Edits to a minibinder against a SWIM-type domain-containing protein

The target is a SWIM-type domain-containing protein from an Acidobacteriota bacterium.

Target sequence: MFKLVLSNPEKQLKNGFEKCRQMHPKVSINGAIGNYHVIGNENKYNVKLFRDERGQKIAECCCKANENGMFCYHIAAAVLAHTGIMRQRQAA

Starting binder: SNIILTAKAAVLIYKYMKDLPPIKITENSSEEDRKANAVFLRIKKLAKELEAVEKGKDGSPEKKKKIEKELEKAADEYWDLEDKIMAKLNS

Predicted starting complex, target first:
Amino acid sequence: MFKLVLSNPEKQLKNGFEKCRQMHPKVSINGAIGNYHVIGNENKYNVKLFRDERGQKIAECCCKANENGMFCYHIAAAVLAHTGIMRQRQAA
Amino acid sequence: SNIILTAKAAVLIYKYMKDLPPIKITENSSEEDRKANAVFLRIKKLAKELEAVEKGKDGSPEKKKKIEKELEKAADEYWDLEDKIMAKLNS
């Protein structure tokens, strides 16, 4: 498994978040905060958000687009859900 | 494949997070939560300033670079705080 810095990150991030808005995927926690199931139309994808041994923030997805180094909408969905969970769990 | 989310990518990600739900800080909130919320609010302010500079005809390249650098620093700080909070929640 190898690590990739996004080529053309502005375009990739725009495309990923726009598709996320269109697809309305459902996101649930897969065992621990940082590990997610992202459910699109018929398929379920695993997304992990973590720090590597050098402290770099990593997003990992099992989908074909991510195999090709693309910022997929599944990662976009997980990032939004993760940030919301981290912020909303504070006491009301 | 593992995608490295650099601080530069984080700046761009925050442009797309405008619809995030509100944060409430209460007397029961931890110190890490208070700091993370404050840094997040600073990120939102800086992102709005950057957007204004990018849309304005008087936007200085130096002003844009300064705001971007402050955003990258704030994003790194936020992720460090988030990691500490996440470690406590998963323990």

None of these binders was made or assayed, so every structure and binding effect is a prediction.

What happens when Y16→E puts an acid in the binder's first helix? The result is a better predicted binder than the start and becomes the reference, the design that subsequent edits build on. The tyrosine lay against target L13, K14 and F17. Glutamate keeps only F17 of these but forms a salt bridge with target R21, which plausibly outweighs the lost packing.

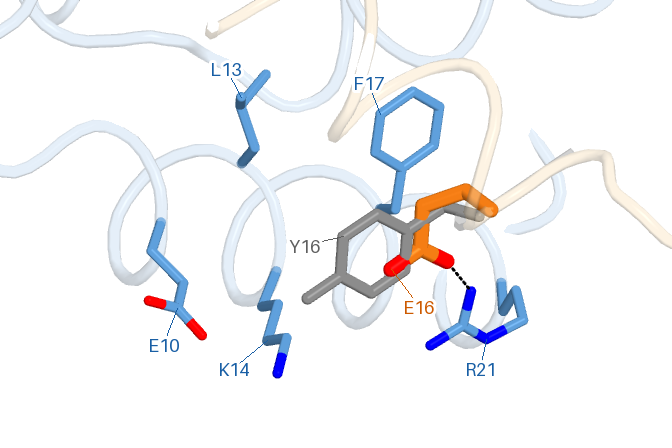
Y16→E near target L13, K14, F17 and R21, with the old side chain gray, the new one orange and target residues blue. In every panel, a dashed line is a polar contact in that particular model; the description keeps to bonds found in a majority of the models.

Does N2→R, in the binder's N-terminal loop, make a difference? The prediction stays about level, and the reference stands. Arginine preserves the asparagine's packing and its backbone hydrogen bonds to target F2 and L4, while adding contact with F50 and a salt bridge to E60. Ordering such a long, flexible side chain may cost as much as the pairing gains.

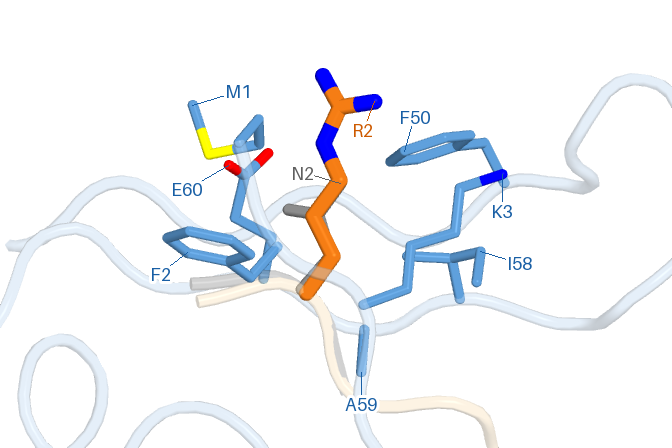
N2→R beside target M1, K3, F50, I58 and E60.

How does A9→I fare in the first helix? It comes out ahead in the prediction and joins the reference. Alanine only grazed target L13, whereas isoleucine rests against both L6 and L13. The larger hydrophobic group probably fills space left open between the binder and these leucines.

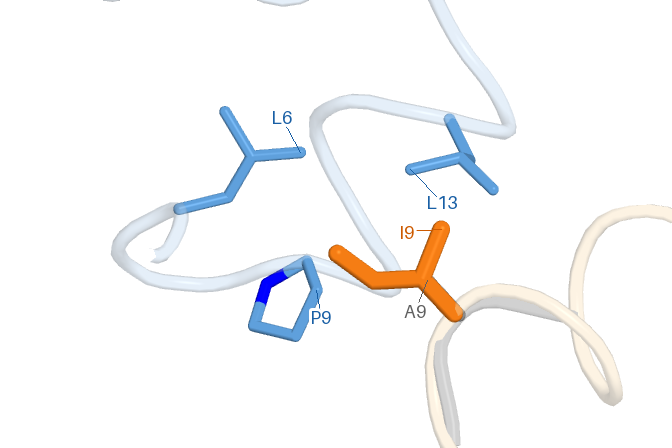
A9→I with target L6, P9 and L13.

What does I3→M do in the N-terminal loop? It gives a poorer predicted binder and is dropped. Methionine retains the isoleucine's contact with target L6 and backbone hydrogen bond to A59, and also reaches L4 and F71. However, binder S1 loses hydrogen bonds to target N66 and E67, and binder N2 loses its bond to target F2. The new shape seems to unsettle the neighboring backbone.

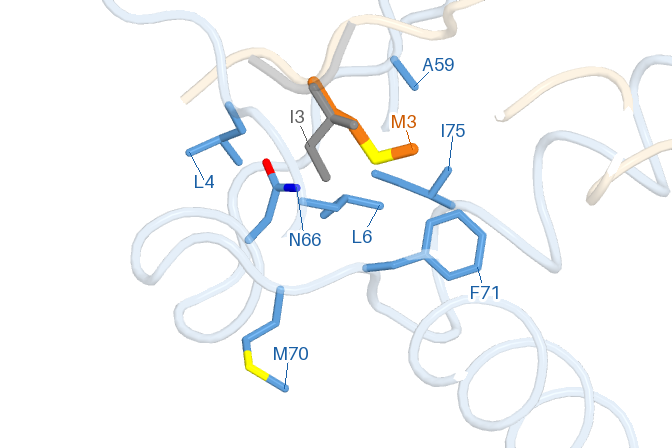
I3→M among target L4, L6, A59 and F71.

How does a hydrophobic residue, N2→L, compare with the asparagine? Predicted binding is essentially unchanged, so N2 stays. Leucine makes the same backbone hydrogen bonds to target F2 and L4 and much the same packing. With three such different side chains performing alike, the backbone is probably what matters here.

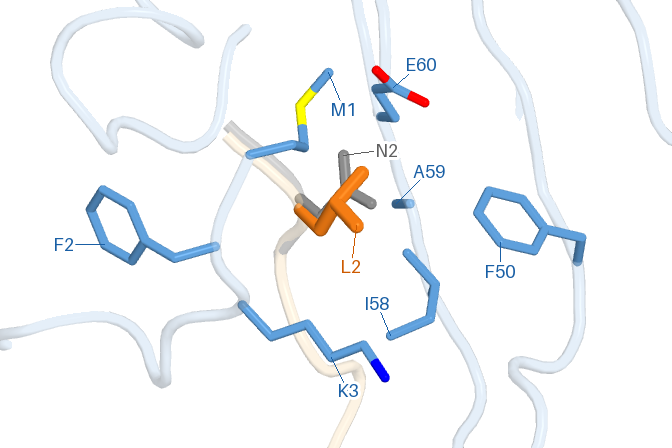
N2→L beside target M1, F2, K3, I58 and E60.

What follows from I3→L, which simply moves the side chain's branch point? The design comes out behind in the prediction and is set aside. Like methionine, leucine keeps target L6 and A59 and adds L4 and F71. Binder S1 again loses hydrogen bonds to target N66 and E67, and binder I4 loses its backbone bond to target L4. Isoleucine's branch next to the backbone may help hold this stretch extended.

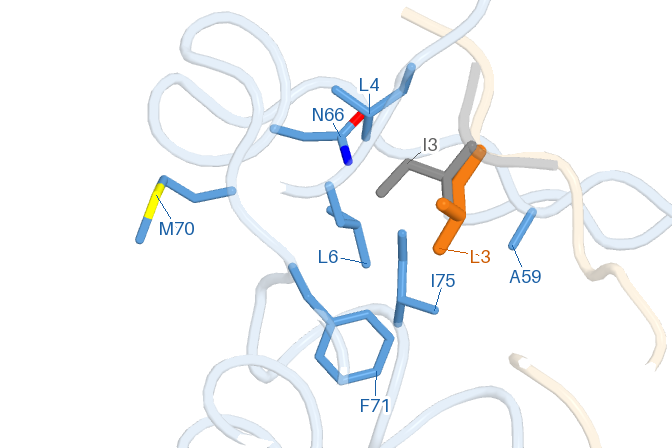
I3→L among target L4, L6, A59 and F71.

How does the first helix respond to M17→I? This is a poorer predicted binder, and methionine remains. In the reference it spans target V79, L80 and T83, but isoleucine touches only L80 and T83. The shorter, branched side chain appears unable to cover the whole patch.

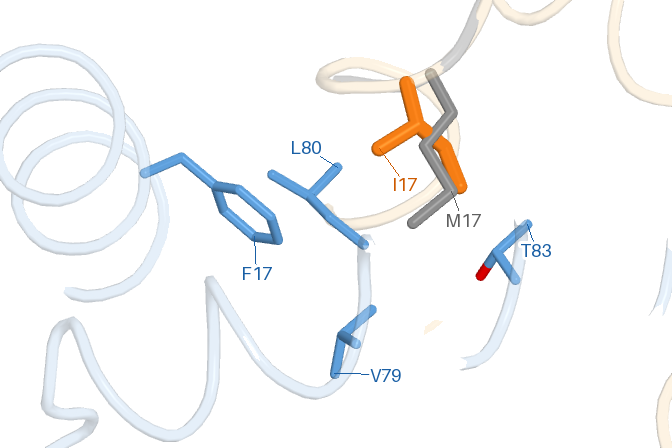
M17→I facing target V79, L80 and T83.

What comes of lengthening an acid in the third helix with D76→E? The edit comes out ahead in the prediction and is carried forward. The contacts do not explain why: aspartate only brushed target R51, and glutamate has no lasting contact with the target. Glutamate is generally more at home in a helix, so it might stabilize the binder itself.

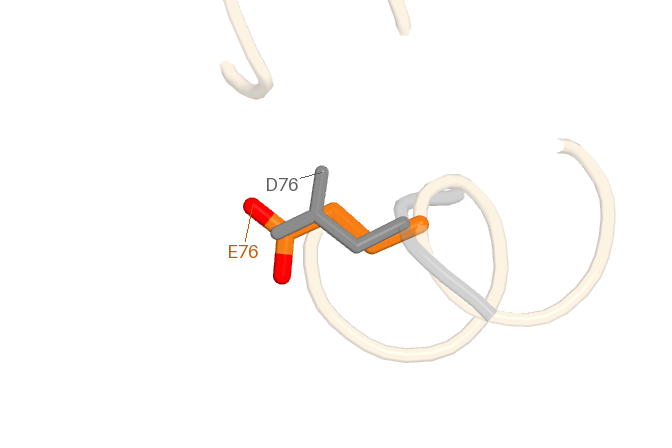
D76→E, with no target residue close enough to be drawn.

What is the effect of E82→G, farther along that helix? It falls far behind in the prediction and is discarded. Glutamate formed a salt bridge with target K57, hydrogen-bonded to H82 and leaned on H82 and M86. Glycine leaves just a glancing touch on M86. Losing these interactions probably explains the drop, perhaps compounded by glycine's tendency to loosen helices.

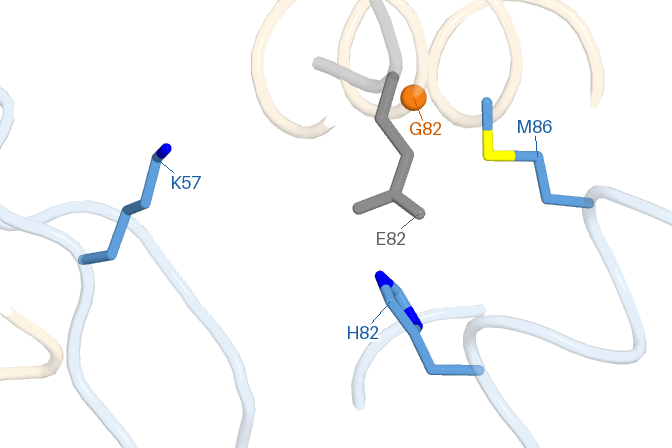
E82→G opposite target K57, H82 and M86.

Where does A36→F, in the second helix, leave the design? It is a much poorer predicted binder, so alanine is kept. The alanine scarcely met target Q90, and the new ring settles against target M86. Meanwhile binder I23 loses target A91, binder S29 its hydrogen bond to target Q90, and binder M17 its contact with target V79. The ring may be nudging the target's C-terminal helix out of position.

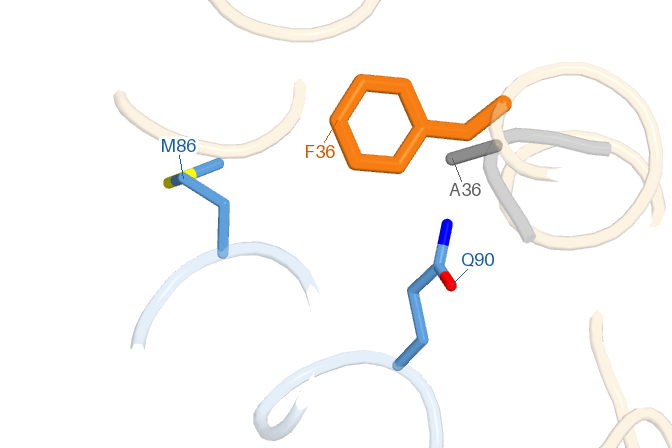
A36→F near target M86 and Q90.

What does trimming the N-terminal loop's I4→V accomplish? The design roughly ties with the reference in the prediction and is not adopted. Valine gives up packing against target L4 but keeps the backbone hydrogen bond to it, along with contacts to K3 and Q56. The missing carbon seems to matter little while that backbone pairing holds.

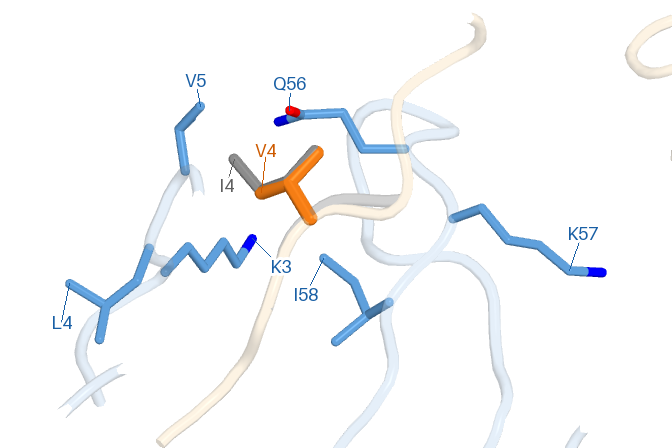
I4→V alongside target K3, L4 and Q56.

How does D83→E play out in the third helix? Its predicted binding is far poorer, and D83 stays. Aspartate forms salt bridges with both target R51 and K57, while glutamate keeps R51 alone. The charge is identical, so the extra length likely moves it from the spot where it can serve both partners. The same substitution helped at position 76, which had no such geometry to preserve.

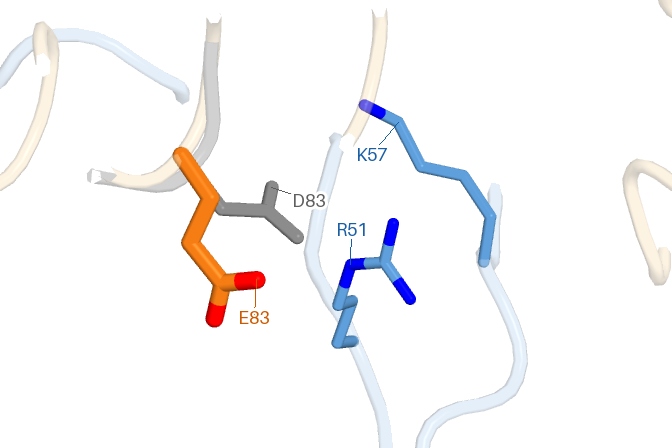
D83→E with target R51 and K57.

What about L12→A in the first helix? It comes out well behind in the prediction and is rejected. Leucine covered target P9, E10 and L13, whereas alanine touches F17 instead. Binder I9 also loses target L6, and binder I13 loses target F17. This reshuffling suggests that the leucine sets how the whole helix sits on the target.

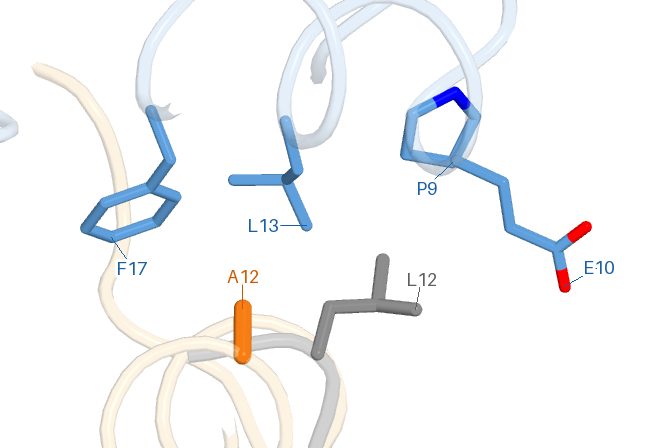
L12→A near target P9, E10, L13 and F17.

How does the polar substitution M17→Q perform in the same helix? It makes a poorer predicted binder, leaving the reference intact. Glutamine touches target L80 and T83 and adds a hydrogen bond to the L80 backbone, but like isoleucine it misses V79. Both results suggest that this patch suits a long, nonpolar side chain.

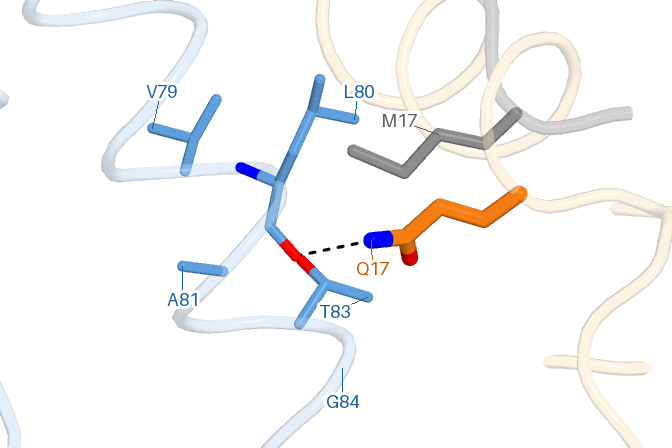
M17→Q facing target V79, L80 and T83.

What does an aromatic ring bring to the N-terminal loop in I3→F? The design trails in the prediction and is not kept. Phenylalanine holds on to target L6, G69 and A59 and extends to N66, M70, F71 and I75. Yet binder S1 loses its backbone hydrogen bond to target N66, as with methionine and leucine, and binder N2 loses its bond to target F2. Broader packing apparently cannot repay the disturbed backbone.

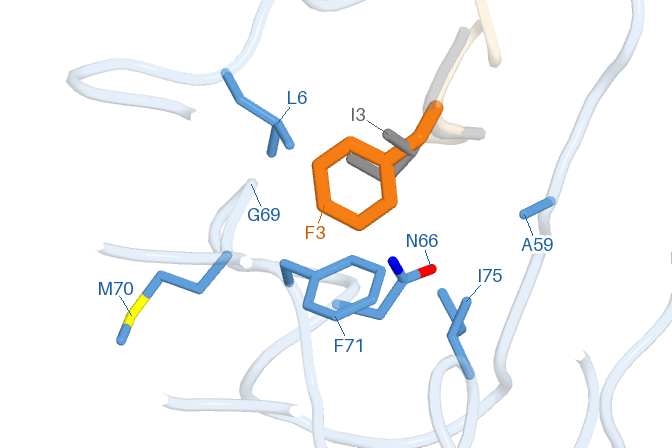
I3→F among target L6, N66, G69, M70, F71 and I75.

What changes with S29→Q, in the loop before the second helix? The result is a poorer predicted binder, so serine is retained. Serine hydrogen-bonded to the backbone of target Q90, while glutamine finds no stable partner. Binder P21 also loses its hydrogen bond to target R87. A short polar group probably fits this gap better and helps position the loop.

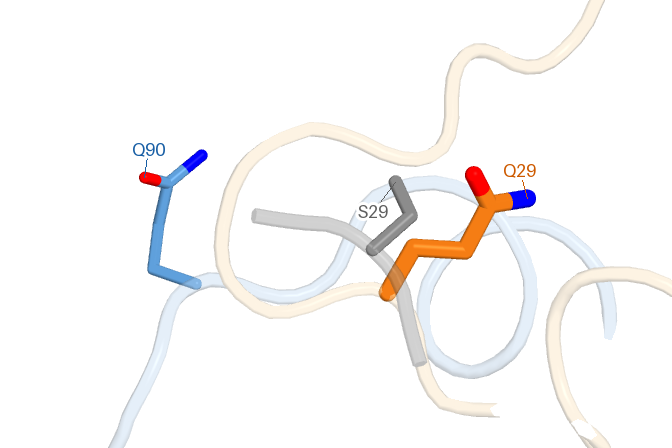
S29→Q next to target Q90.

How does N90→M work out at the end of the third helix? It comes out behind in the prediction and is left out. Both side chains touch target I33, but only asparagine hydrogen-bonds to its backbone. Methionine's side chain cannot donate such a bond, which is the likely cost.

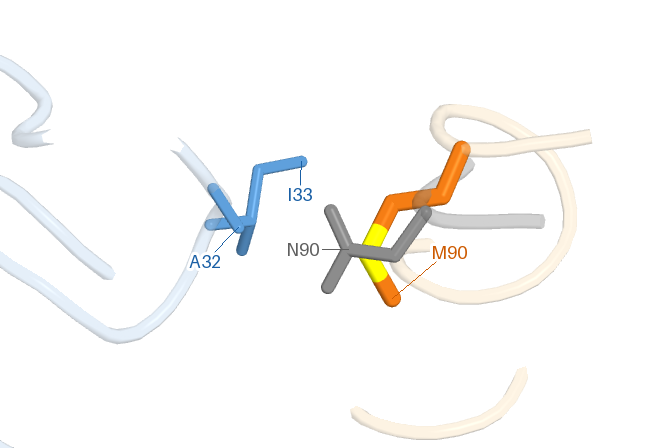
N90→M beside target A32 and I33.

The best design overall carries A9→I + Y16→E + D76→E. It is a much better predicted binder than the start, and its interface is modelled with confidence.

Final binder: SNIILTAKIAVLIYKEMKDLPPIKITENSSEEDRKANAVFLRIKKLAKELEAVEKGKDGSPEKKKKIEKELEKAAEEYWDLEDKIMAKLNS

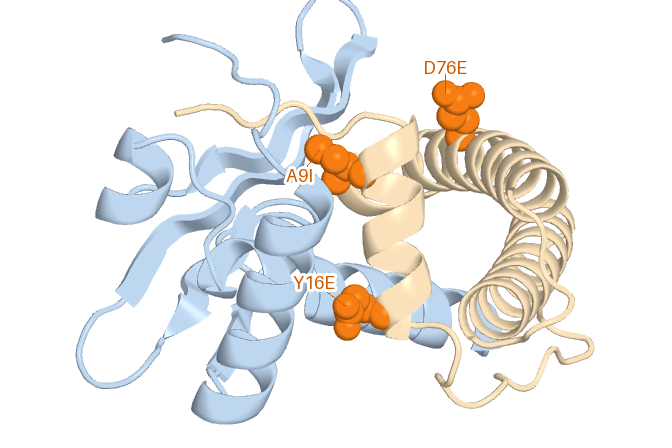
The final complex, with the target pale blue, the binder pale orange and the side chains that differ from the start as orange spheres.

Against this target, the predictions favor an N-terminal stretch, binder residues 1 to 5, that hydrogen-bonds with target F2, L4, K57, A59, N66 and E67. Position 2 tolerates varied side chains and position 4 accepts valine, but position 3 prefers isoleucine to every replacement tried. The first helix does best with hydrophobic I9 and L12 against the target's L6, P9 and L13, a long nonpolar M17 across target V79, L80 and T83, and an acid at 16 facing target R21.

In the third helix, the predictions favor binder E82 and D83 against target R51, K57 and H82, plus glutamate at 76 for reasons the contacts leave open. At the edges, short polar side chains at binder 29 and 90 bond to the target backbone at Q90 and I33. They argue against stripping the side chain from 12 or 82, lengthening the acid at 83, placing a bulky ring at 36, or gaining packing at the expense of hydrogen bonds to the target's backbone.